Mutating a minibinder against a Deltaproteobacteria response regulator

The starting design is a 90-residue minibinder that lays its second strand along surface loops of the target, a response regulator from a Deltaproteobacteria bacterium. All structures here, and the effect of every mutation, come from prediction rather than measurement.

Target sequence: MASASAGILCALTRSMSNTAKKILIADSNETSRQSLRAFINGLGHEVFEAATGPEVIDRASSIHPDLIMMDLILPGMNGDEATARLKRNMSTRNIPVVINTGWTTACNVEERADRALNAGAAEILYRPFYFPMLRDVLRSYLLA

Starting design: MKKRKIKTLSLTPLKGMDPSYPVLWGIDGLVIISALDKETHKLKITTTDPKGNTKIQELPGPDDDEDFTIYRELYVDDDGNQEVVFKLRQ

Co-folded model of the target and the binder:
Amino acid sequence: MASASAGILCALTRSMSNTAKKILIADSNETSRQSLRAFINGLGHEVFEAATGPEVIDRASSIHPDLIMMDLILPGMNGDEATARLKRNMSTRNIPVVINTGWTTACNVEERADRALNAGAAEILYRPFYFPMLRDVLRSYLLA
Amino acid sequence: MKKRKIKTLSLTPLKGMDPSYPVLWGIDGLVIISALDKETHKLKITTTDPKGNTKIQELPGPDDDEDFTIYRELYVDDDGNQEVVFKLRQ
């Protein structure tokens, strides 16, 4: 662990390091998960998956991912409530949560997205979603 | 041509984006991913419906460096049979 003199060395090492991270993708749609996994794996990161809200909670606790990308609409528990639960739990509250959502007439997506932000989500990414933006999103939240 | 168009979804990629990279759409319970195959110059469109059924369709790709829109049009005939037609417009 870094000390004052080791901090200078760590800062130099950190600026030159490209360390693989653990990304949890929560989306009920297999096509979405497979496509995101392939792209994020290509960026050099390890991907874990969840298909439901309760699963995202369980897997966040067991895997301790470096970032969660989560659909707003999930079976069992929507992303706004899942975010609230993650942020209230001491073991998962520090994991950045990025919401990636499409549009549906089944609910007011913007109101639910606002609830996710108020619960502590870091950002809402509305679809259409252009995959190269993942590089910038991951850089924003993984270099901590 | 007894078919009547009953629904259109417009899928417009962001301006200036390289279409060979995927774009993920989510609208009306559909998950749609579009990406241009540079070797064949065909735009591959993968659609998953709410039941999880996946369909892959291809269109001739757009001209280089031009903006485009993908239209997903739903038609119904007098017997109630439905057809999905994708169109590309620039």

Backbone hydrogen bonds set the register: binder Pro22 pairs with target Phe131, Leu24 with Phe129, and both Gly26 and Asp28 with Trp103. At one end, binder Met17, Asp18 and Tyr21 gather around target Tyr130. To the side, the third and fourth strands rest against target Asn29 and Thr31. Each round mutates the best design so far, called the reference, and is compared with it.

1. P13F and G26S send computed binding sharply up. Binder Pro13, in the first strand, has no lasting contact, whereas phenylalanine reaches target Tyr130. In the second strand, Ser26 lies against target Arg127 and hydrogen-bonds to it, though the glycine's backbone bond to Trp103 is not seen in this model. Binder Lys7 also gains target Trp103, and Leu9 and Val23 gain Pro128, while Ile33 leaves Thr31. Aromatic packing and the new hydroxyl could both contribute. This variant becomes the reference.

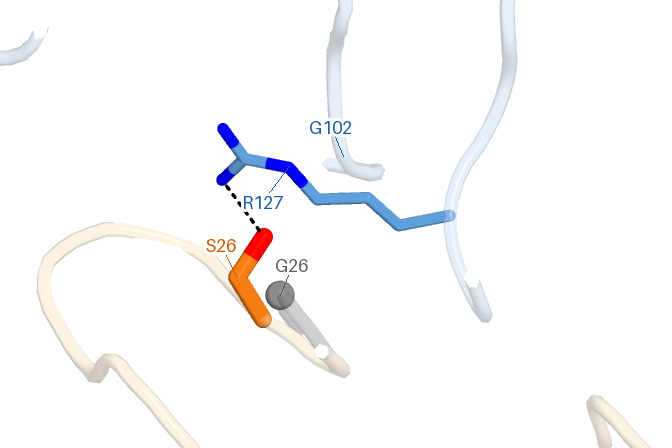
G26S beside target Gly102 and Arg127, with the old side chain in gray, the new one in orange and target residues in blue. Only one of the repeated predictions is pictured each time, with dashes for its possible hydrogen bonds; only those that persist from model to model count as bonds in the text.

2. With D18L and I27R, the predicted effect is strongly negative. In the reference, binder Asp18 makes a backbone hydrogen bond to target Tyr130, and Ile27 leans on target Trp103. The variant cannot be placed reliably, so its contacts are unknown. Trading a hydrophobic neighbour of the indole for a charge may be costly, as may changing the loop aspartate. Neither mutation is kept.

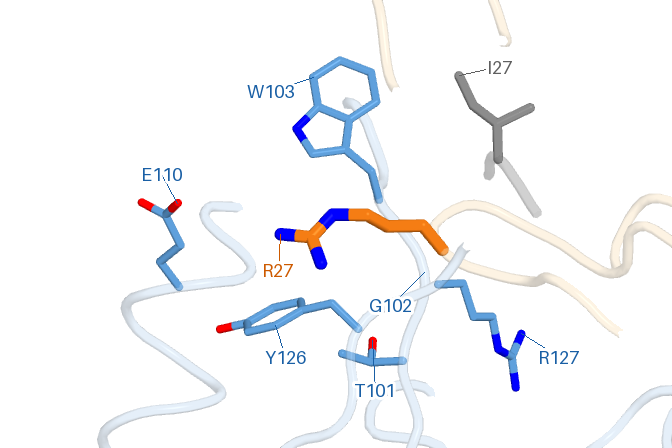
I27R laid onto the earlier pose, near target Trp103, Glu110, Tyr126 and Arg127.

3. P22F and D28T bring computed binding far down. These binder residues bracket the second strand: Pro22 sits against target Phe131, and Asp28 hydrogen-bonds with target Trp103, Thr104 and Thr105. No dependable binding mode emerges afterwards. A bulky ring might crowd one end, or a branched threonine fit poorly at the other. The reference stands.

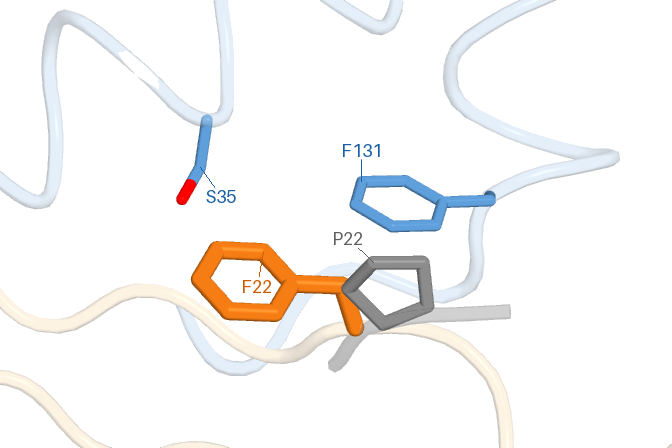
P22F with target Ser35 and Phe131.

4. L24M and V31N leave computed binding about level. Binder Met24 retains leucine's backbone bond to target Phe129 and its contact with Arg127, and extends to Ser32, Leu36 and Phe131. In the third strand, Asn31 touches target Asn29 and Ser32 as valine does, adding a hydrogen bond to the serine. The extra contacts bring no net gain, perhaps because ordering a methionine and desolvating an amide carry costs. The pair is not adopted.

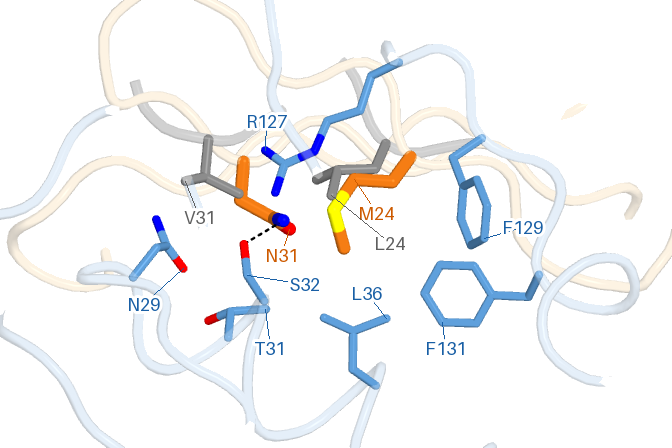
L24M and V31N among target Asn29, Ser32, Leu36, Arg127 and Phe131.

5. For D28Q and V31L, the predicted effect is large and negative. Binder Gln28 keeps the bonds to target Trp103 and Thr105, but loses aspartate's hydrogen bond to Thor104 and lies against the tryptophan instead of the threonines. Binder Leu31 adds target Thr31 to valine's contacts. Glutamine's extra methylene may overshoot the threonine loop, although the larger leucine could share the blame. Both are dropped.

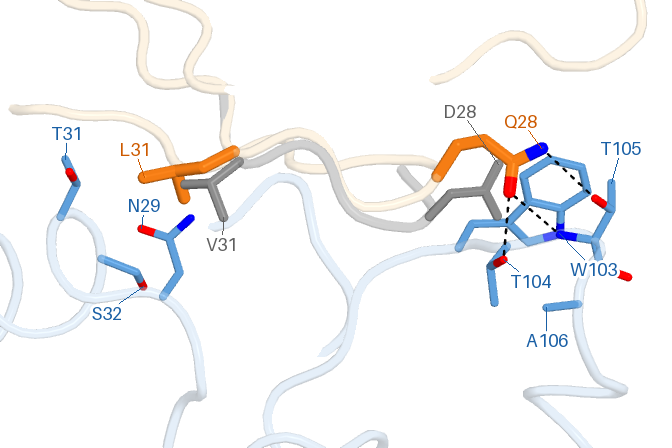
D28Q and V31L with target Asn29, Thr31, Ser32 and Trp103 through Ala106.

6. T48V and E66G raise computed binding. Binder Thr48, in the fourth strand, only grazes target Asn29 and Thr31, while the similarly shaped but nonpolar valine settles against Thr31. Binder position 66 lies in a loop and makes no sustained contact as either residue. Elsewhere, binder Leu9 gains target Trp103 as Leu74 loses it. Closer packing at 48 may help, but an indirect effect of the glycine is also possible. Both mutations enter the reference.

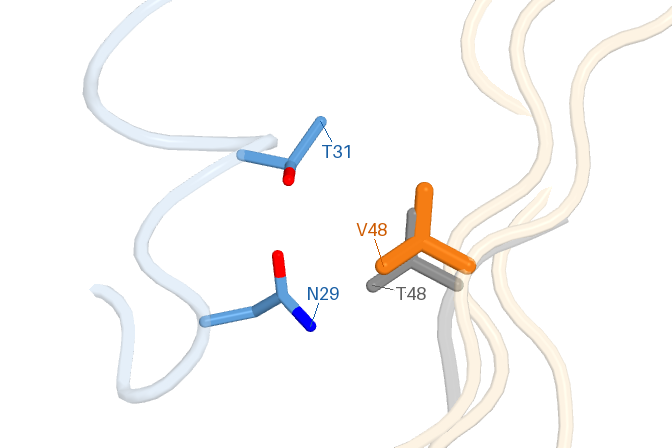
T48V next to target Asn29 and Thr31.

7. After P22V and L24H, computed binding falls steeply. Binder Pro22 and Leu24 supply the backbone bonds to target Phe131 and Phe129, and the variant has no trustworthy placement. A polar imidazole may sit badly where leucine lies along target Arg127, and losing proline may loosen the approach to the strand. This round cannot separate the two, and the reference is unchanged.

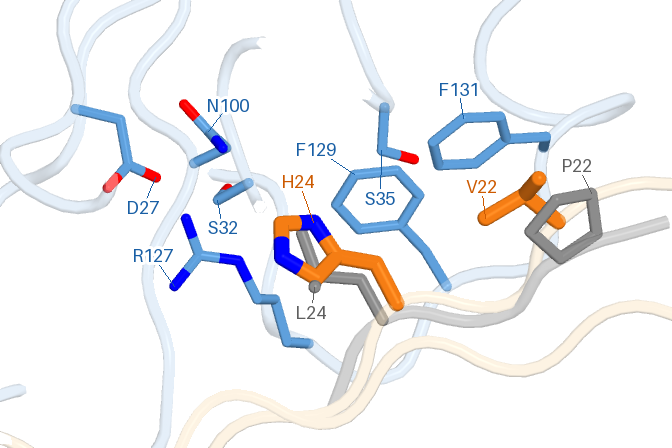
L24H and P22V near target Ser32, Arg127, Phe129 and Phe131.

8. L11H, D28N, V48T and R72A together have a positive predicted effect. In the first strand, His11 keeps leucine's contact with target Pro128 and adds Tyr130. Binder Asn28 preserves aspartate's hydrogen bonds to target Trp103, Thr104 and Thr105, suggesting that length matters more there than charge. Restored Thr48 now hydrogen-bonds to target Thr31, while binder position 72 has no stable contact before or after. Binder Leu24 also gains target Phe131, and Leu9 loses Trp103. No one mutation can claim the gain, and all four are carried forward.

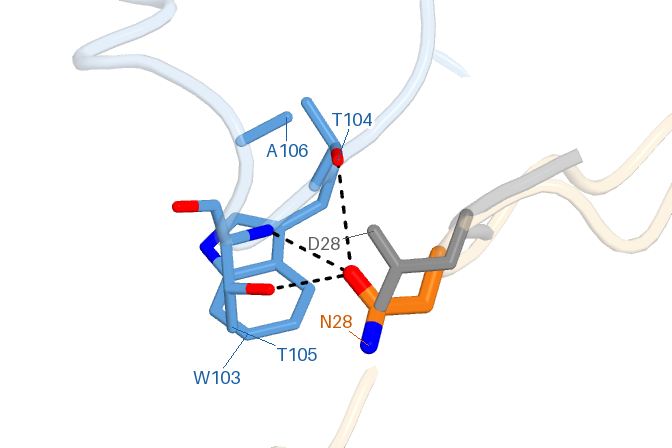
D28N with target Trp103, Thr104, Thr105 and Ala106.

9. K7Y and V23F take computed binding down by a wide margin. Binder Tyr7 meets target Trp103 as lysine does, and Phe23 keeps valine's partners, target Pro128, Phe129 and Tyr130. The losses are next door: binder His11 leaves Pro128 and Tyr130, and Phe13 leaves Tyr130, although Tyr21 gains it. The larger ring at 23 plausibly pushes the first strand's side chains off this patch. The variant is set aside.

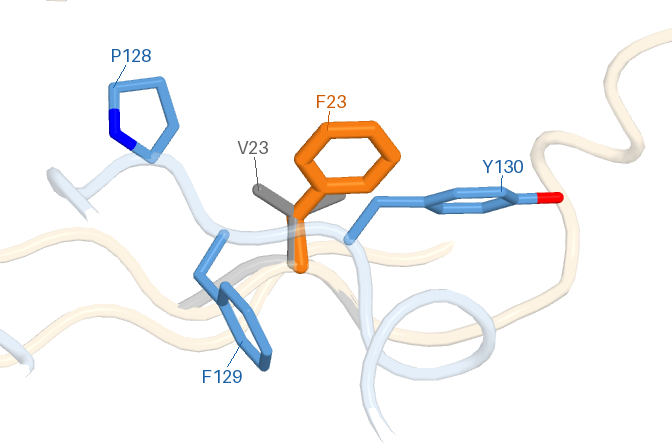
V23F against target Pro128, Phe129 and Tyr130.

10. The predicted effect of H11T and S26K is strongly negative. Binder Thr11 still touches target Pro128 but no longer Tyr130. Binder Lys26 keeps the backbone bond to target Trp103, which serine also makes in the current reference, and forms salt bridges with target Asp27 and Asp71. However, it gives up the hydrogen bond to Arg127 and puts a positive charge beside that arginine. Repulsion, together with the lost ring contact at 11, may outweigh the salt bridges. The reference holds.

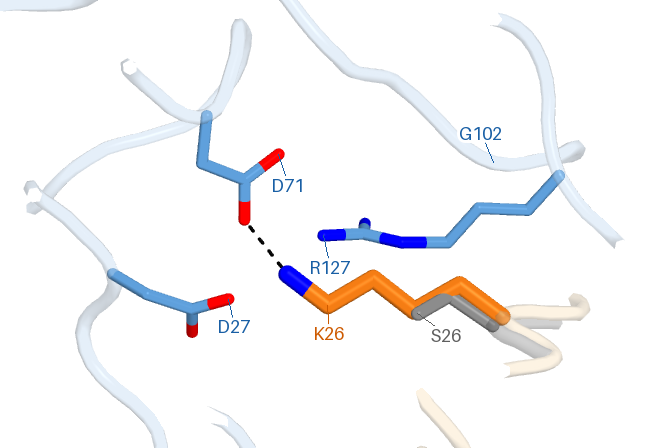
S26K among target Asp27, Asp71, Gly102 and Arg127.

11. With F13M, L24E, W25F and T48F, computed binding drops heavily. All four binder sites are engaged in the reference: Phe13 with target Tyr130, Leu24 with Arg127 and Phe131, Trp25 with Pro128, and Thr48 with Thr31. The variant's position is too uncertain to read. Burying a carboxylate near Phe131 is one plausible cost, and replacing a small hydrogen-bonding residue with a ring is another. None is retained.

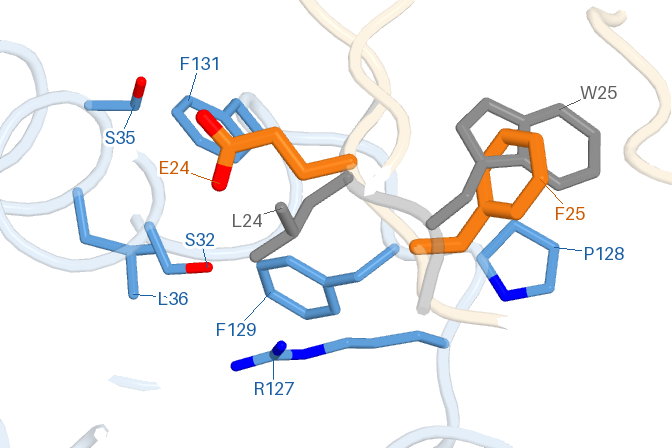
L24E and W25F laid onto the earlier pose, with target Leu36, Arg127, Pro128, Phe129 and Phe131.

12. K7M and V23D have a large negative predicted effect. Binder Lys7 ordinarily lies on target Trp103 and Val23 against Pro128, Phe129 and Tyr130, but no reliable complex is obtained with the mutations. Aspartate would shed water to enter a largely nonpolar patch, making it the likelier cause, though methionine is not tested alone. Both are discarded.

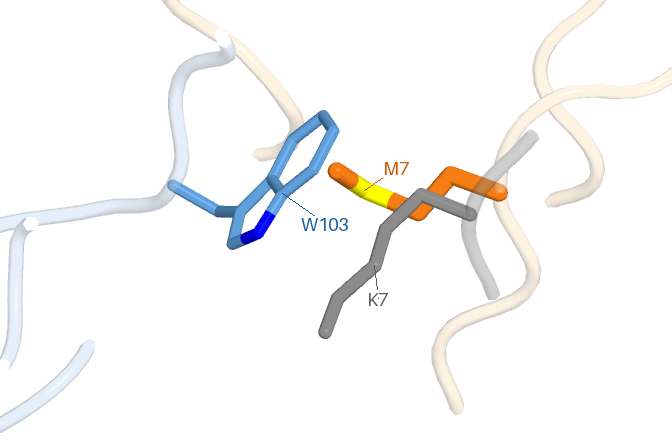
K7M laid onto the earlier pose, beside target Trp103.

13. H11F, L24A, I33M and D49E lower computed binding. Binder Phe11 keeps histidine's partners, and position 49 still only brushes target Asn29. Binder Ala24 holds the backbone bond and touches target Phe129 and Phe131, but falls short of Arg127. Binder Met33 reaches Phe131, where isoleucine merely skims target Thr31 and Ser35. Shrinking residue 24 may leave space that methionine does not make up for. The reference stays.

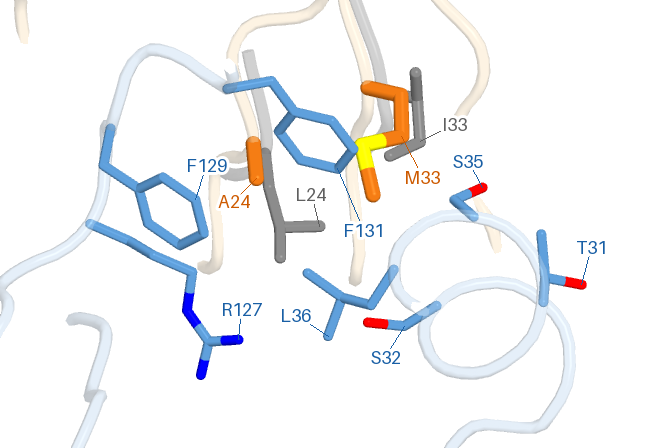
L24A and I33M with target Thr31, Ser35, Arg127, Phe129 and Phe131.

14. For P22I and L24F, the predicted effect is negative. Binder Ile22 reproduces proline's contacts with target Phe131. Binder Phe24 keeps leucine's contacts and adds packing against target Ser32 and Phe129, while neighbouring Val23 loses Phe129. The rigid ring may shift the strand slightly, but the contacts offer no clear explanation. The pair is left behind.

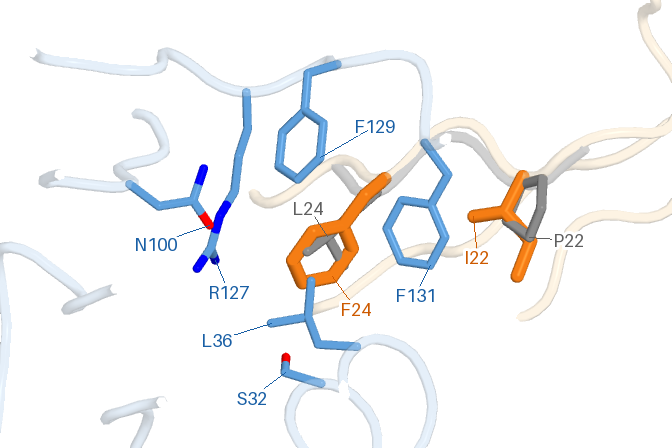
L24F and P22I near target Ser32, Leu36, Arg127, Phe129 and Phe131.

15. I6M, K7R, P22A and I27K drive computed binding far down. In the reference, binder Lys7 and Ile27 both rest on target Trp103, Ile6 makes glancing contact with it and Thr105, and Pro22 meets Phe131. The variant finds no convincing placement. As in round 2, a positive charge replaces Ile27, which hints that the tryptophan needs a hydrophobic neighbour there, though other mutations accompany it both times. Nothing is carried forward.

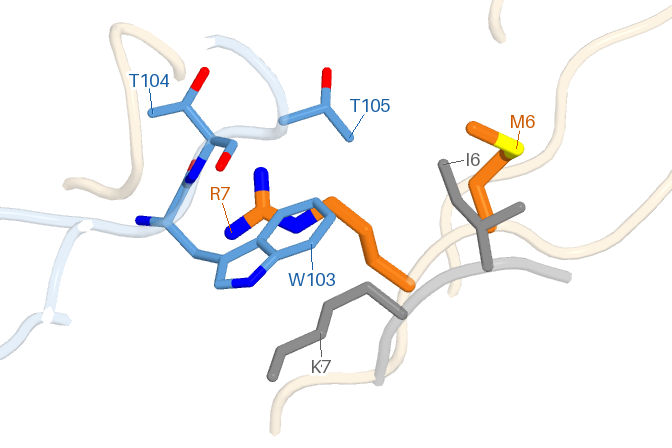
K7R and I6M laid onto the earlier pose, by target Trp103, Thr104 and Thr105.

16. L9F and S26V give a strongly negative predicted effect. Binder residue 9 switches from target Pro128 to Trp103, which also gains binder Leu74 but loses Ile27. Binder Val26 keeps the backbone bond and presses against target Gly102 and Arg127, yet has no hydroxyl to bond with the arginine. Either that missing bond or the rearrangement around the indole could account for the fall. The reference remains.

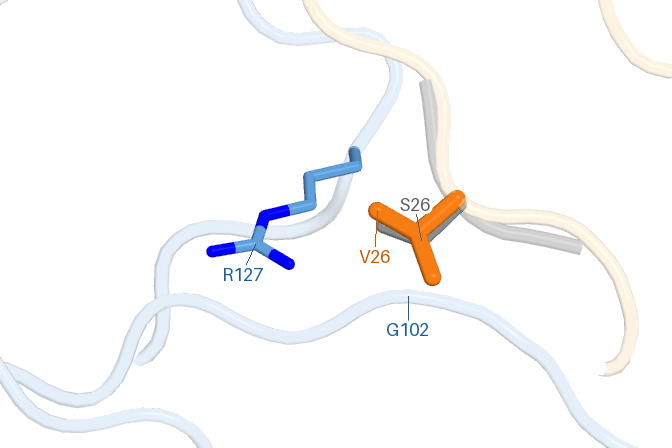
S26V beside target Gly102 and Arg127.

17. With P22V and V31I, computed binding is essentially unchanged. Binder Val22 makes proline's backbone bond and side-chain contact with target Phe131, and Ile31 touches target Asn29 as valine does. Both sites appear to accept these modest aliphatic swaps. That points to L24H as the likelier problem in round 7, although the background differs. Neither mutation is taken up.

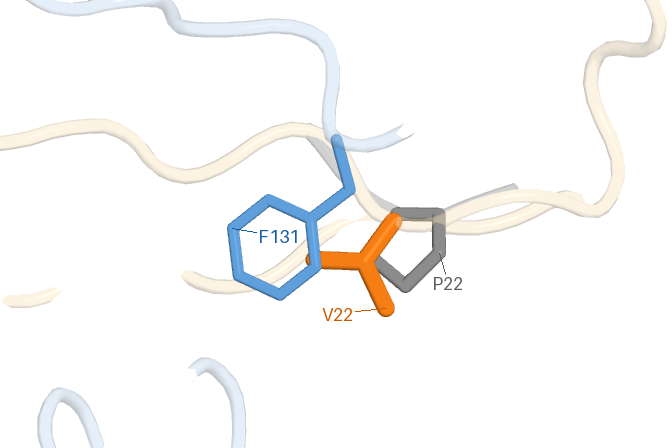
P22V next to target Phe131.

18. Y21W, L24V, S26T and T48D pull computed binding sharply down. Binder Trp21 keeps tyrosine's contacts with target Phe39 and Pro132, and Val24 still meets Arg127 and Phe131. Binder Thr26 retains serine's hydrogen bonds while also touching target Gly102, and Asp48 still bonds to target Thr31. With so much preserved, the contacts do not explain the result, though crowding at 26 or a partly buried charge at 48 is possible. The variant is not kept.

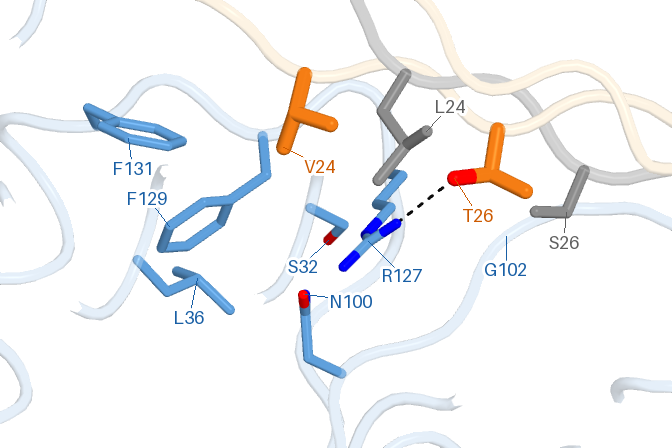
L24V and S26T among target Gly102, Arg127, Phe129 and Phe131.

The best design overall comes from round 8, with computed binding far above the start and a confidently predicted interface. It carries L11H, P13F, G26S, D28N, E66G and R72A, with position 48 back at threonine.

Final design: MKKRKIKTLSHTFLKGMDPSYPVLWSINGLVIISALDKETHKLKITTTDPKGNTKIQELPGPDDDGDFTIYAELYVDDDGNQEVVFKLRQ

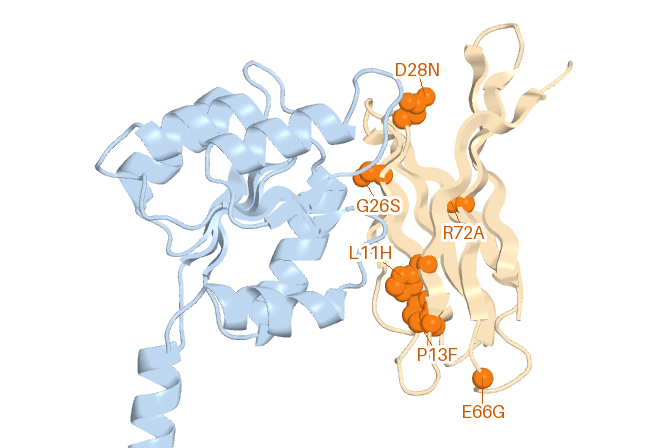
The whole final complex, with the target in pale blue, the binder in pale orange and side chains that differ from the start as orange spheres.

Because every round combines mutations, preferences at single positions remain inferences. The predictions favor a binder whose residues 22 to 28 pair through the backbone with target Phe131, Phe129 and Trp103. Along that stretch they favor compact proline or valine at 22, valine at 23, leucine or methionine at 24, and hydrophobic Trp25 and Ile27 against target Pro128 and Trp103. The polar sites suit short side chains: serine at 26 for target Arg127, and asparagine or aspartate at 28 for Thr104 and Thr105. Around this core, rings at binder 11 and 13 cover target Tyr130, and threonine or valine at 48 fits target Thr31.

The predictions disfavor variants with charge at binder 23, 24 or 27, a ring at 22, 23 or 24, a smaller residue at 24, anything larger than serine at 26, or a longer or β-branched residue at 28. They favor side chains sized to preserve the existing strand pairing and its surrounding packing over ones that simply add contacts, even salt bridges.